Q: What stands out at this site on the ChrR-like cupin domain-containing protein?

A: A loop aspartate, a charged residue among largely hydrophobic neighbours, which faces a nanobody binder. All structures and outcomes here are computed predictions, untested by experiment.

Q: The target sequence is: MSQLKTILAGLGLAAVTSLPVAAQDRFPDQMVRTPAENIPWQPLFPGVEAFALYGGLDQGVATAFIARTDPGQSMALPHTHSDGYWGFILAGNHQHWEMSEPDQGPILTAGSSWYQPADVPHADLCVGPEHCITLVVFEERADFIPVQ

The starting nanobody is: QVQLVESGGGSVQAGGSLRLSCVASGDTDSIQTVGWFRQAPGKEREGVAALSVYLGSTYYADSVKGRFTVSLDNAKNTVYLQMNSLKPEDTALYYCAARVYLSDLRDFDTPYTYWGQGTQVTVSA

In silico complex, binder last:
Amino acid sequence: MSQLKTILAGLGLAAVTSLPVAAQDRFPDQMVRTPAENIPWQPLFPGVEAFALYGGLDQGVATAFIARTDPGQSMALPHTHSDGYWGFILAGNHQHWEMSEPDQGPILTAGSSWYQPADVPHADLCVGPEHCITLVVFEERADFIPVQ
Amino acid sequence: QVQLVESGGGSVQAGGSLRLSCVASGDTDSIQTVGWFRQAPGKEREGVAALSVYLGSTYYADSVKGRFTVSLDNAKNTVYLQMNSLKPEDTALYYCAARVYLSDLRDFDTPYTYWGQGTQVTVSA
């Protein structure tokens, strides 16, 4: 559901979505907890929602976010990032593979992790039947670059 | 393919306002970022504003911050640039551009993928 995006962009003629760019603080002065039922999911791609723990995917900074991906959906295929990064499976059945591989690799379940080097084309899939929940950590900067 | 068409340019006196529109068509779901650029006569093209389509984040160059506002109307596939308190130095050909990747909004140096043909803004003293 892109309700938040629609509300912000669709509220009219000006400016609700034009607030200044702000990264989430990586080291806030106060303890933070967010129960799973209260996660303020935001649209990221079709069929993919995200919640930044810190940073921001369009801020060029260190970013950690969790993603909720619909079954049968990928975050995008195929793509690269400017830096290598780590991912962790919190729920669901996930596949991650480099485009040079002959198949889509093993199914990764909760507790699994992956590392993906910079500039290498790769793809992913949430196999199902449940949504996939993943934690993705970019230690220096986050970006997402589709491969043509 | 994505096509971008700007409109709303014109002539105004200093202190006036204009609203530019950028209508996108084609594979618009692939667009991650829309940027506004301008090129004054005899100068290099420069970025003035950017918007993350899905995240809603915005960025403004220092020269226009507080005077220009970028916004999105998803129902019309249209991005607006509201320009207030216009100055003669804002005179330029204004372009909208789109890219299909997600990265630092402040980076206008990495090329954008799709470009409109531009709309002229002229601000007289």
């Amino acid at each position: 559901m892109s309700q938040l995006k629609t509300i912000l962009a669709g509220l009219g003629l000006a400016a609700v979505t034009s607030l200044p760019v702000a990264a989430q603080d990586r080291f806030p002065d106060q303890m933070v907890r967010t129960p799973a039922e209260n996660i303020p999911w935001q649209p990221l791609f079709p069929g993919v929602e995200a919640f930044a723990l810190y940073g921001g995917l369009d801020q060029g900074v260190a970013t950690a976010f969790i993603a909720r991906t619909d079954p049968g959906q990928s975050m995008a295929l195929p793509h690269t990032h400017s830096d290598g990064y780590w991912g962790f499976i919190l729920a669901g059945n996930h596949q991650h593979w480099e485009m040079s591989e002959p198949d889509q690799g093993p199914i990764l379940t909760a507790g699994s992790s992956w590392y993906q080097p910079a500039d290498v084309p790769h793809a992913d899939l949430c196999v199902g039947p449940e949504h996939c929940i993943t934690l993705v950590v970019f230690e220096e900067r986050a970006d997402f670059i589709p491969v043509q | 393919q994505v096509q971008l068409v700007e409109s709303g340019g014109g002539s105004v006196q200093a202190g006036g306002s204009l609203r530019l529109s950028c209508v996108a068509s084609g594979d618009t779901d692939s667009i991650q970022t829309v940027g506004w650029f301008r090129q004054a006569p005899g100068k290099e093209r420069e970025g003035v504003a950017a918007l993350s389509v899905y995240l809603g984040s915005t960025y403004y160059a220092d020269s226009v911050k507080g005077r220009f506002t970028v916004s999105l109307d998803n129902a019309k596939n249209t991005v607006y640039l509201q320009m207030n308190s216009l100055k003669p130095e804002d005179t330029a050909l204004y372009y909208c551009a789109a890219r299909v990747y997600l990265s630092d909004l402040r980076d206008f140096d990495t090329p954008y993928t799709y470009w409109g043909q531009g709309t002229q803004v002229t601000v007289s003293a």

How do they meet?

A: Numbering runs sequentially along each chain, without an antibody scheme. The aspartate is target Asp58, which hydrogen-bonds with the binder's CDR2 and CDR3 loops, while CDR1 rests on target Phe45. Every edit is to the binder, and each mutant is built from and compared with the template, the best design so far.

Q: What is the expected outcome of lysine in place of Leu55?

A: Binding is likely much impaired. Leu55, in CDR2, packs against target Asp58. Lysine might seem a natural partner for that acid, yet the mutant has no reliable pose. The spot may need nonpolar packing more than an opposite charge.

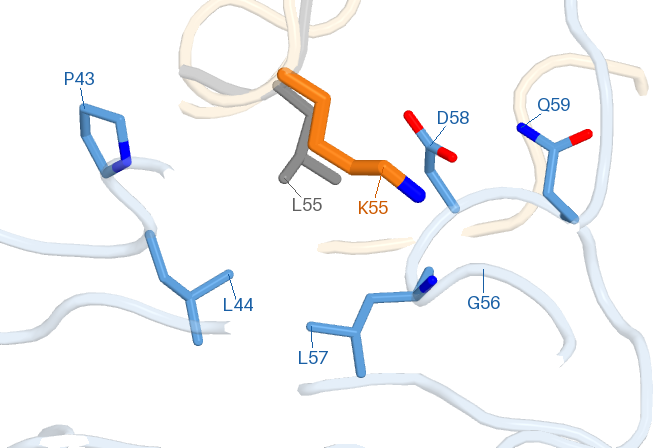
Lysine in place of Leu55, overlaid on the template's pose near target Leu44, Leu57 and Asp58, with the old side chain gray, the new orange and the target blue. Each close-up shows one of several predicted models, with close polar atoms joined by dashes; a bond that most other predictions lack is treated as absent in the text.

Q: What do phenylalanine in place of Leu102 and arginine in place of Ser103 do to affinity?

A: They lower predicted affinity. In CDR3, Leu102 packs on target Leu57 and Asp58 and shares a backbone hydrogen bond with target Phe144, while Ser103 only grazes the surface. No convincing complex forms, and either larger side chain could be crowding the interface.

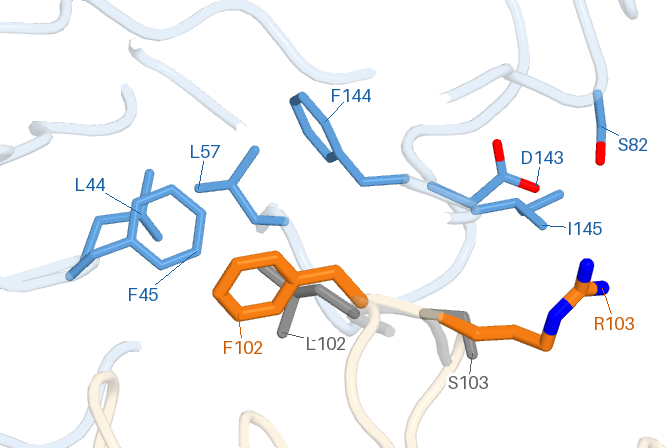
Phenylalanine in place of Leu102 and arginine in place of Ser103, near target Leu57, Asp143 and Phe144.

Q: A colleague wonders whether tyrosine in place of Gln32 makes binding poorer or stronger. Your opinion?

A: Stronger, by prediction. Gln32, in CDR1, packs only on target Phe45, whereas tyrosine also reaches target Phe144 and Pro146. A flat ring plausibly suits this patch of rings. The pose shifts, adding packing between binder Ser52 and target Asp58, and between binder Leu102 and target Phe144. This becomes the template.

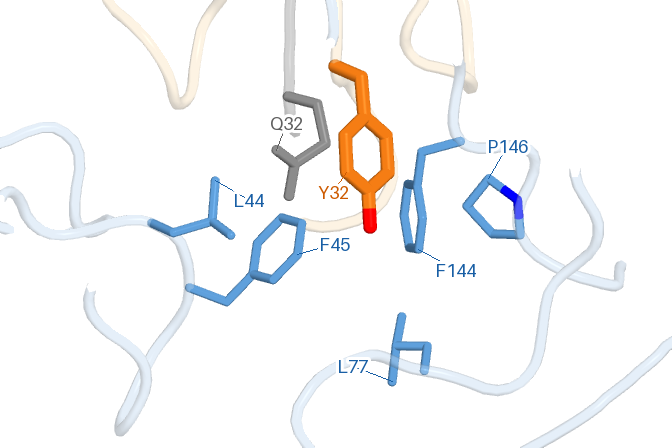
Tyrosine in place of Gln32, with target Phe45, Phe144 and Pro146.

Q: What's the binding outcome of lysine in place of Ser52 with asparagine in place of Arg106?

A: A large predicted reduction. Ser52, in CDR2, hydrogen-bonds to target Asp58, and Arg106, in CDR3, to the backbone of target Gln59. The mutant finds no dependable pose. Lysine may be too long for the first bond, or asparagine too short for the second.

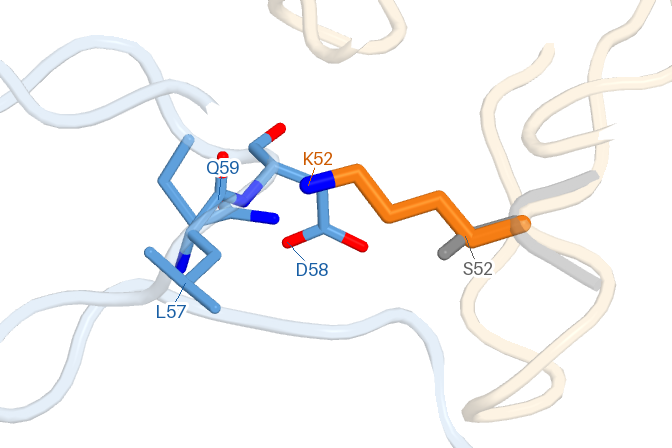
Lysine in place of Ser52, overlaid on the template's pose near target Asp58 and Gln59.

Q: Are glycine in place of Ser57 and glutamine in place of Leu102 predicted to strengthen or weaken binding?

A: Predicted to weaken it greatly. Ser57, in CDR2, packs on target Val21 and hydrogen-bonds to target Asp58. Glycine lacks its hydroxyl, while glutamine brings a polar amide to nonpolar target Leu57 and Phe144. Either could explain why the pose becomes uncertain.

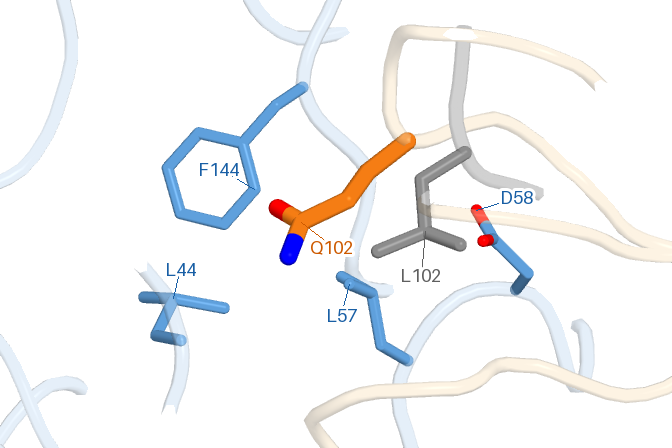
Glutamine in place of Leu102, beside target Leu57 and Phe144.

Q: With tryptophan in place of Leu55 and tyrosine in place of Ser57, is affinity lost or gained?

A: Much of the predicted affinity is lost. Both original residues sit against target Asp58, and with two large rings there, no clear pose emerges. Crowding is plausible, though neither edit can be singled out.

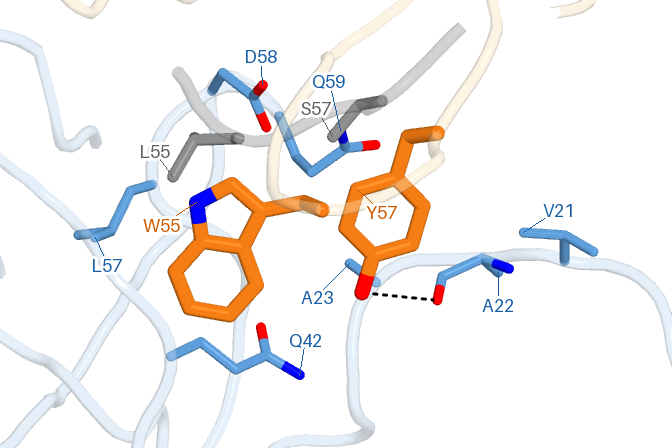
Tryptophan in place of Leu55 and tyrosine in place of Ser57, near target Val21 and Asp58.

Q: Give the expected outcome of leucine in place of Thr58 with methionine in place of Leu102.

A: Binding is likely improved. Binder Thr58, in CDR2, only brushes target Pro20 and Val21, and its replacement makes no lasting contact. In a shifted pose, Met102 trades target Asp58 for Phe45, keeping target Leu57, Phe144 and the backbone bond. Its flexible chain may fit this hydrophobic cluster better, but the credit belongs to the pair. Both edits enter the template.

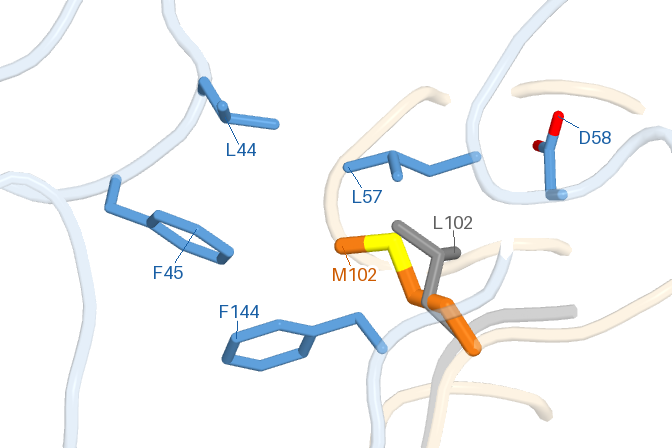
Methionine in place of Leu102, among target Phe45, Leu57 and Phe144.

Q: Tell me what alanine in place of Met102 does to affinity.

A: It lowers predicted affinity sharply, leaving no trustworthy pose. Alanine has the same backbone groups but cannot span target Phe45, Leu57 and Phe144, suggesting that side-chain packing is needed here.

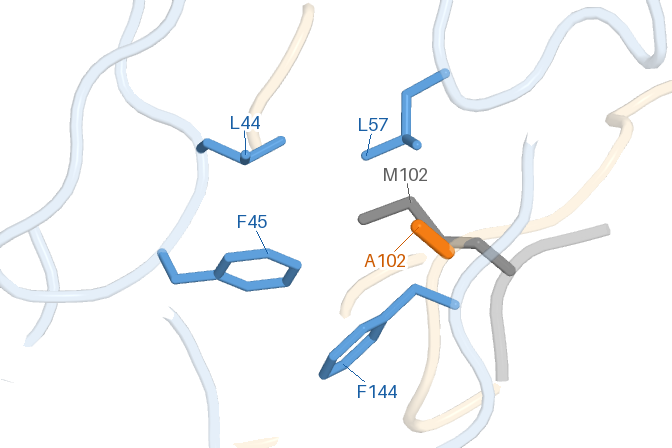
Alanine in place of Met102, near target Phe45, Leu57 and Phe144.

Q: My colleague asks whether asparagine in place of Tyr101 binds more poorly or more strongly. Which is it?

A: More poorly, according to the prediction. Both residues pack on target Ile145 from CDR3, but the pose shifts and binder Tyr54 loses its contact with target Phe45. The cost may therefore lie in how the whole binder sits.

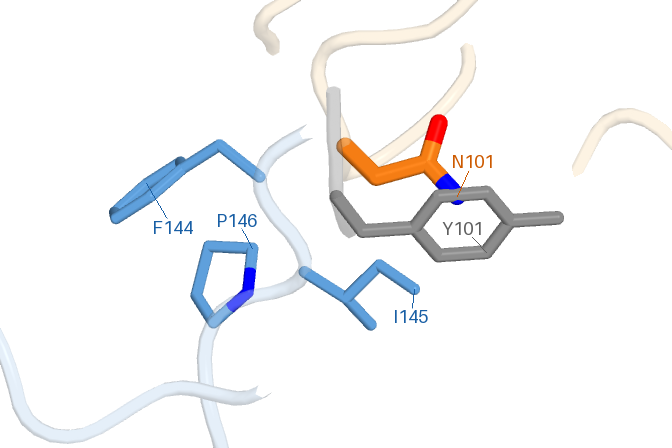
Asparagine in place of Tyr101, beside target Ile145.

Q: What's the outcome of lysine in place of Tyr32 with arginine in place of Tyr101?

A: A steep reduction in predicted binding, with no settled pose. Tyr32 covers target Phe45, Phe144 and Pro146, and Tyr101 lies on target Ile145. Two positive charges probably suit this nonpolar surface badly, though their effects cannot be separated.

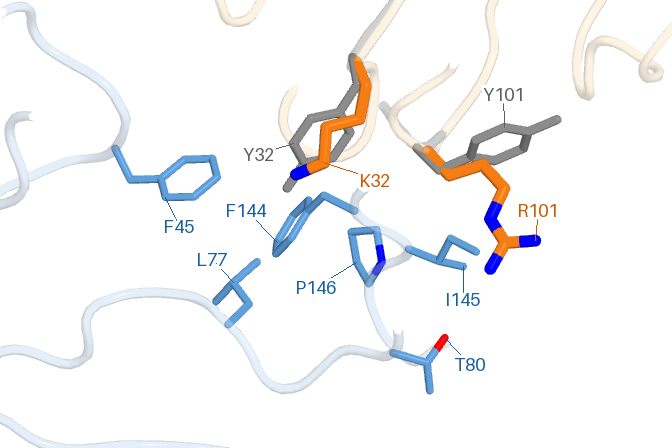
Lysine in place of Tyr32 and arginine in place of Tyr101, overlaid on the template's pose near target Phe45, Phe144 and Ile145.

Q: Do threonine in place of Gly26 and threonine in place of Asp104 strengthen or weaken binding?

A: They are predicted to weaken it greatly. Position 26, in CDR1, has no stable target contact either way. Thr104, in CDR3, keeps the aspartate's packing on target Gln59 and Gly60 and even adds a hydrogen bond to the latter's backbone. The pose shifts, but these contacts do not explain the loss.

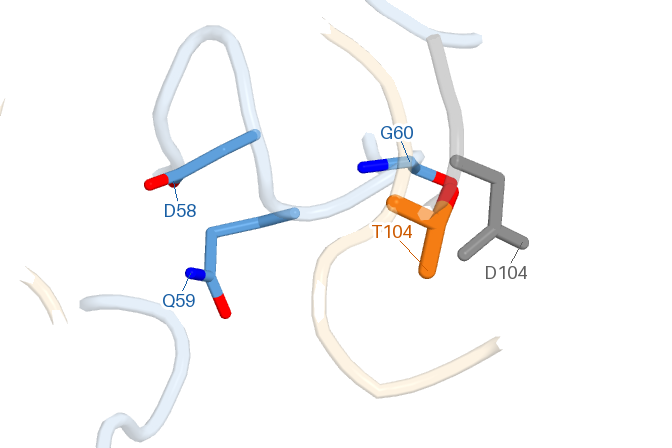
Threonine in place of Asp104, beside target Gln59 and Gly60.

Q: Does methionine in place of Val100 with asparagine in place of Tyr101 lose or gain affinity?

A: It gains predicted affinity. Position 100, in CDR3, still only grazes target Pro146, and Asn101 packs on target Ile145 as tyrosine does. Elsewhere, binder Leu55 picks up target Leu57. Since asparagine alone fares worse, Met100 makes the difference in this pairing, perhaps by influencing the loop's shape. The template takes both edits.

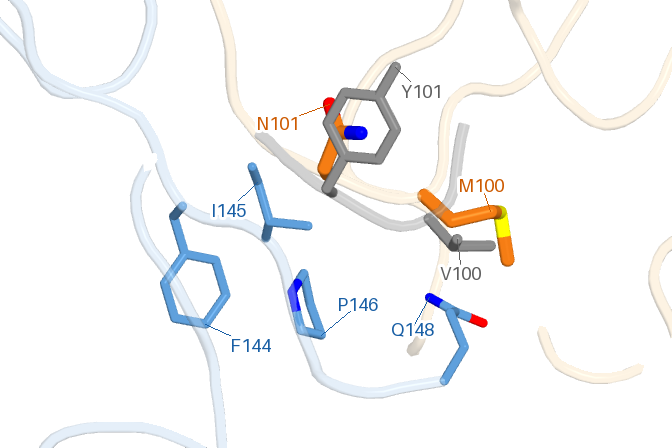
Methionine in place of Val100 and asparagine in place of Tyr101, near target Ile145 and Pro146.

Q: What is expected from threonine in place of Leu58 with glycine in place of Ser103?

A: Binding is likely severely impaired. In the current template, binder Leu58 packs on target Ser18, while Ser103 skims target Leu57, Asp58, Gln59 and Asp143. The mutant has no credible pose. Threonine may give up useful packing, or glycine may loosen CDR3.

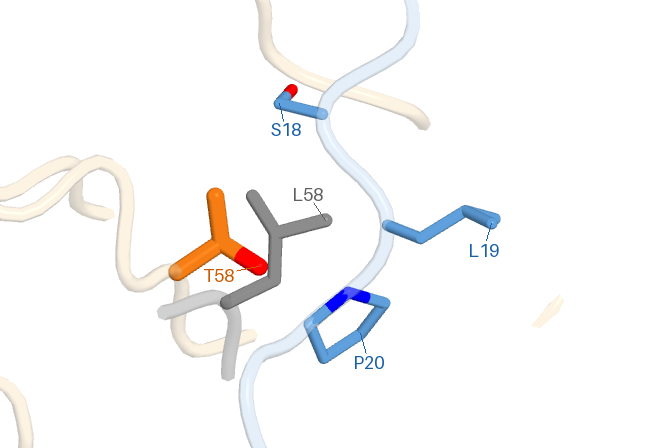
Threonine in place of Leu58, near target Ser18, Leu19 and Pro20.

Q: What does serine in place of Leu105 do to affinity?

A: It lowers it substantially in the prediction. This CDR3 position keeps its backbone hydrogen bond with target Asp58, and binder Ser57 gains a hydrogen bond to target Gln59, so the contacts offer no explanation. Leucine may support the binder's own loop.

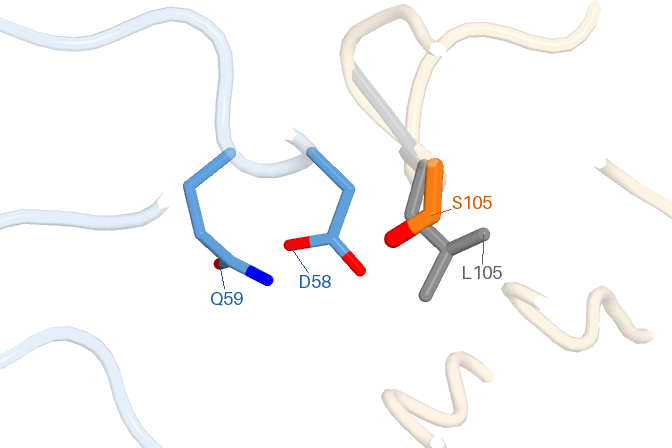
Serine in place of Leu105, beside target Asp58 and Gln59.

Q: A colleague is unsure about serine in place of Tyr54 with arginine in place of Leu55. Poorer or stronger binding?

A: Far poorer, as modelled, with no reliable pose. In CDR2, Tyr54 packs on target Phe45, and Leu55 now on target Leu44, Leu57 and Asp58. Losing the ring could hurt, as could placing a charge against those leucines, which would fit the earlier lysine result at 55.

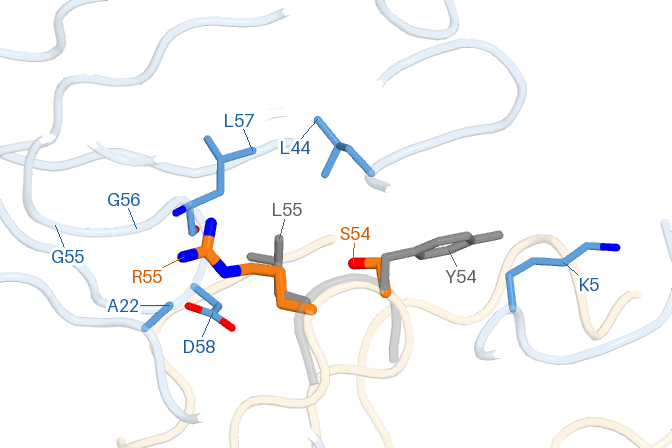
Serine in place of Tyr54 and arginine in place of Leu55, overlaid on the template's pose near target Leu44, Leu57 and Asp58.

Q: What's the binding outcome of glutamate in place of Tyr54 with valine in place of Met102?

A: A large predicted reduction, and the pose is uncertain. Both original residues pack on target Phe45. Glutamate offers that ring a charge, and valine may be too short to fill methionine's space, so either could be responsible.

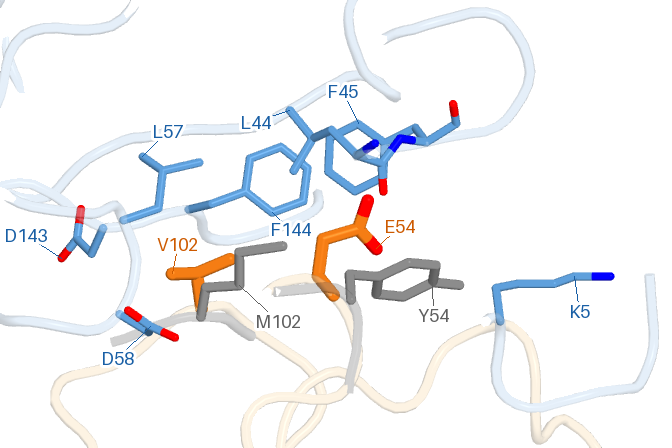
Glutamate in place of Tyr54 and valine in place of Met102, near target Phe45, Leu57 and Phe144.

Q: Is phenylalanine in place of Tyr54 predicted to strengthen or weaken binding?

A: Predicted to weaken it greatly. The ring that packs on target Phe45 remains, yet no dependable pose forms. The missing hydroxyl appears to matter, although the contacts do not show why.

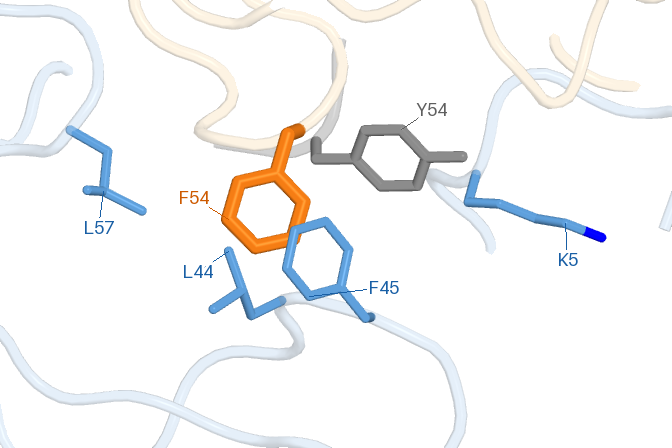
Phenylalanine in place of Tyr54, overlaid on the template's pose near target Lys5, Leu44 and Phe45.

Q: Which design is best overall?

A: The template carrying Tyr32, Leu58, Met100, Asn101 and Met102. Its predicted binding is far better than the starting design's, and its interface is modelled with confidence.

Its sequence is: QVQLVESGGGSVQAGGSLRLSCVASGDTDSIYTVGWFRQAPGKEREGVAALSVYLGSLYYADSVKGRFTVSLDNAKNTVYLQMNSLKPEDTALYYCAARMNMSDLRDFDTPYTYWGQGTQVTVSA

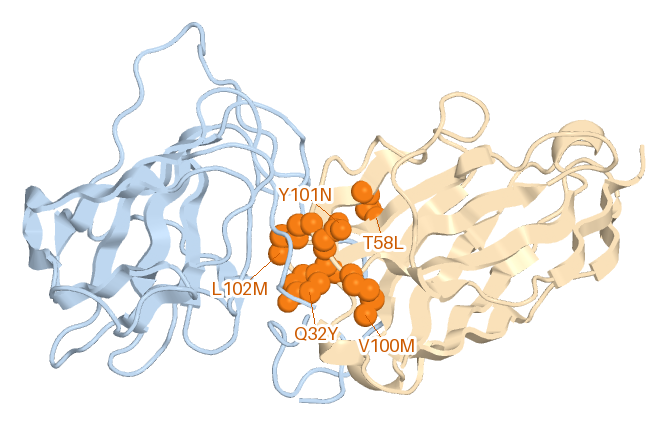
The final complex, with the target pale blue, the binder pale orange and side chains that differ from the start as orange spheres.

Q: What does this target want from a binder?

A: The predictions favor covering the hydrophobic patch around target Phe45, Leu57 and Phe144, using tyrosine at binder positions 32 and 54, leucine at 55 and a long nonpolar side chain such as methionine at 102. Around target Asp58 and Gln59, they favor keeping the hydrogen bonds from the binder's small Ser52 and Ser57, its Arg106 and the backbone of Leu105, whose side chain also matters. Binder Asn101 is favored only alongside Met100.

They argue against shrinking 102 or 105, removing the hydroxyl at 54, or putting a positive charge at 55. Less certainly, since those edits come in pairs, they discourage bulky residues around target Asp58 and charges on the hydrophobic patch.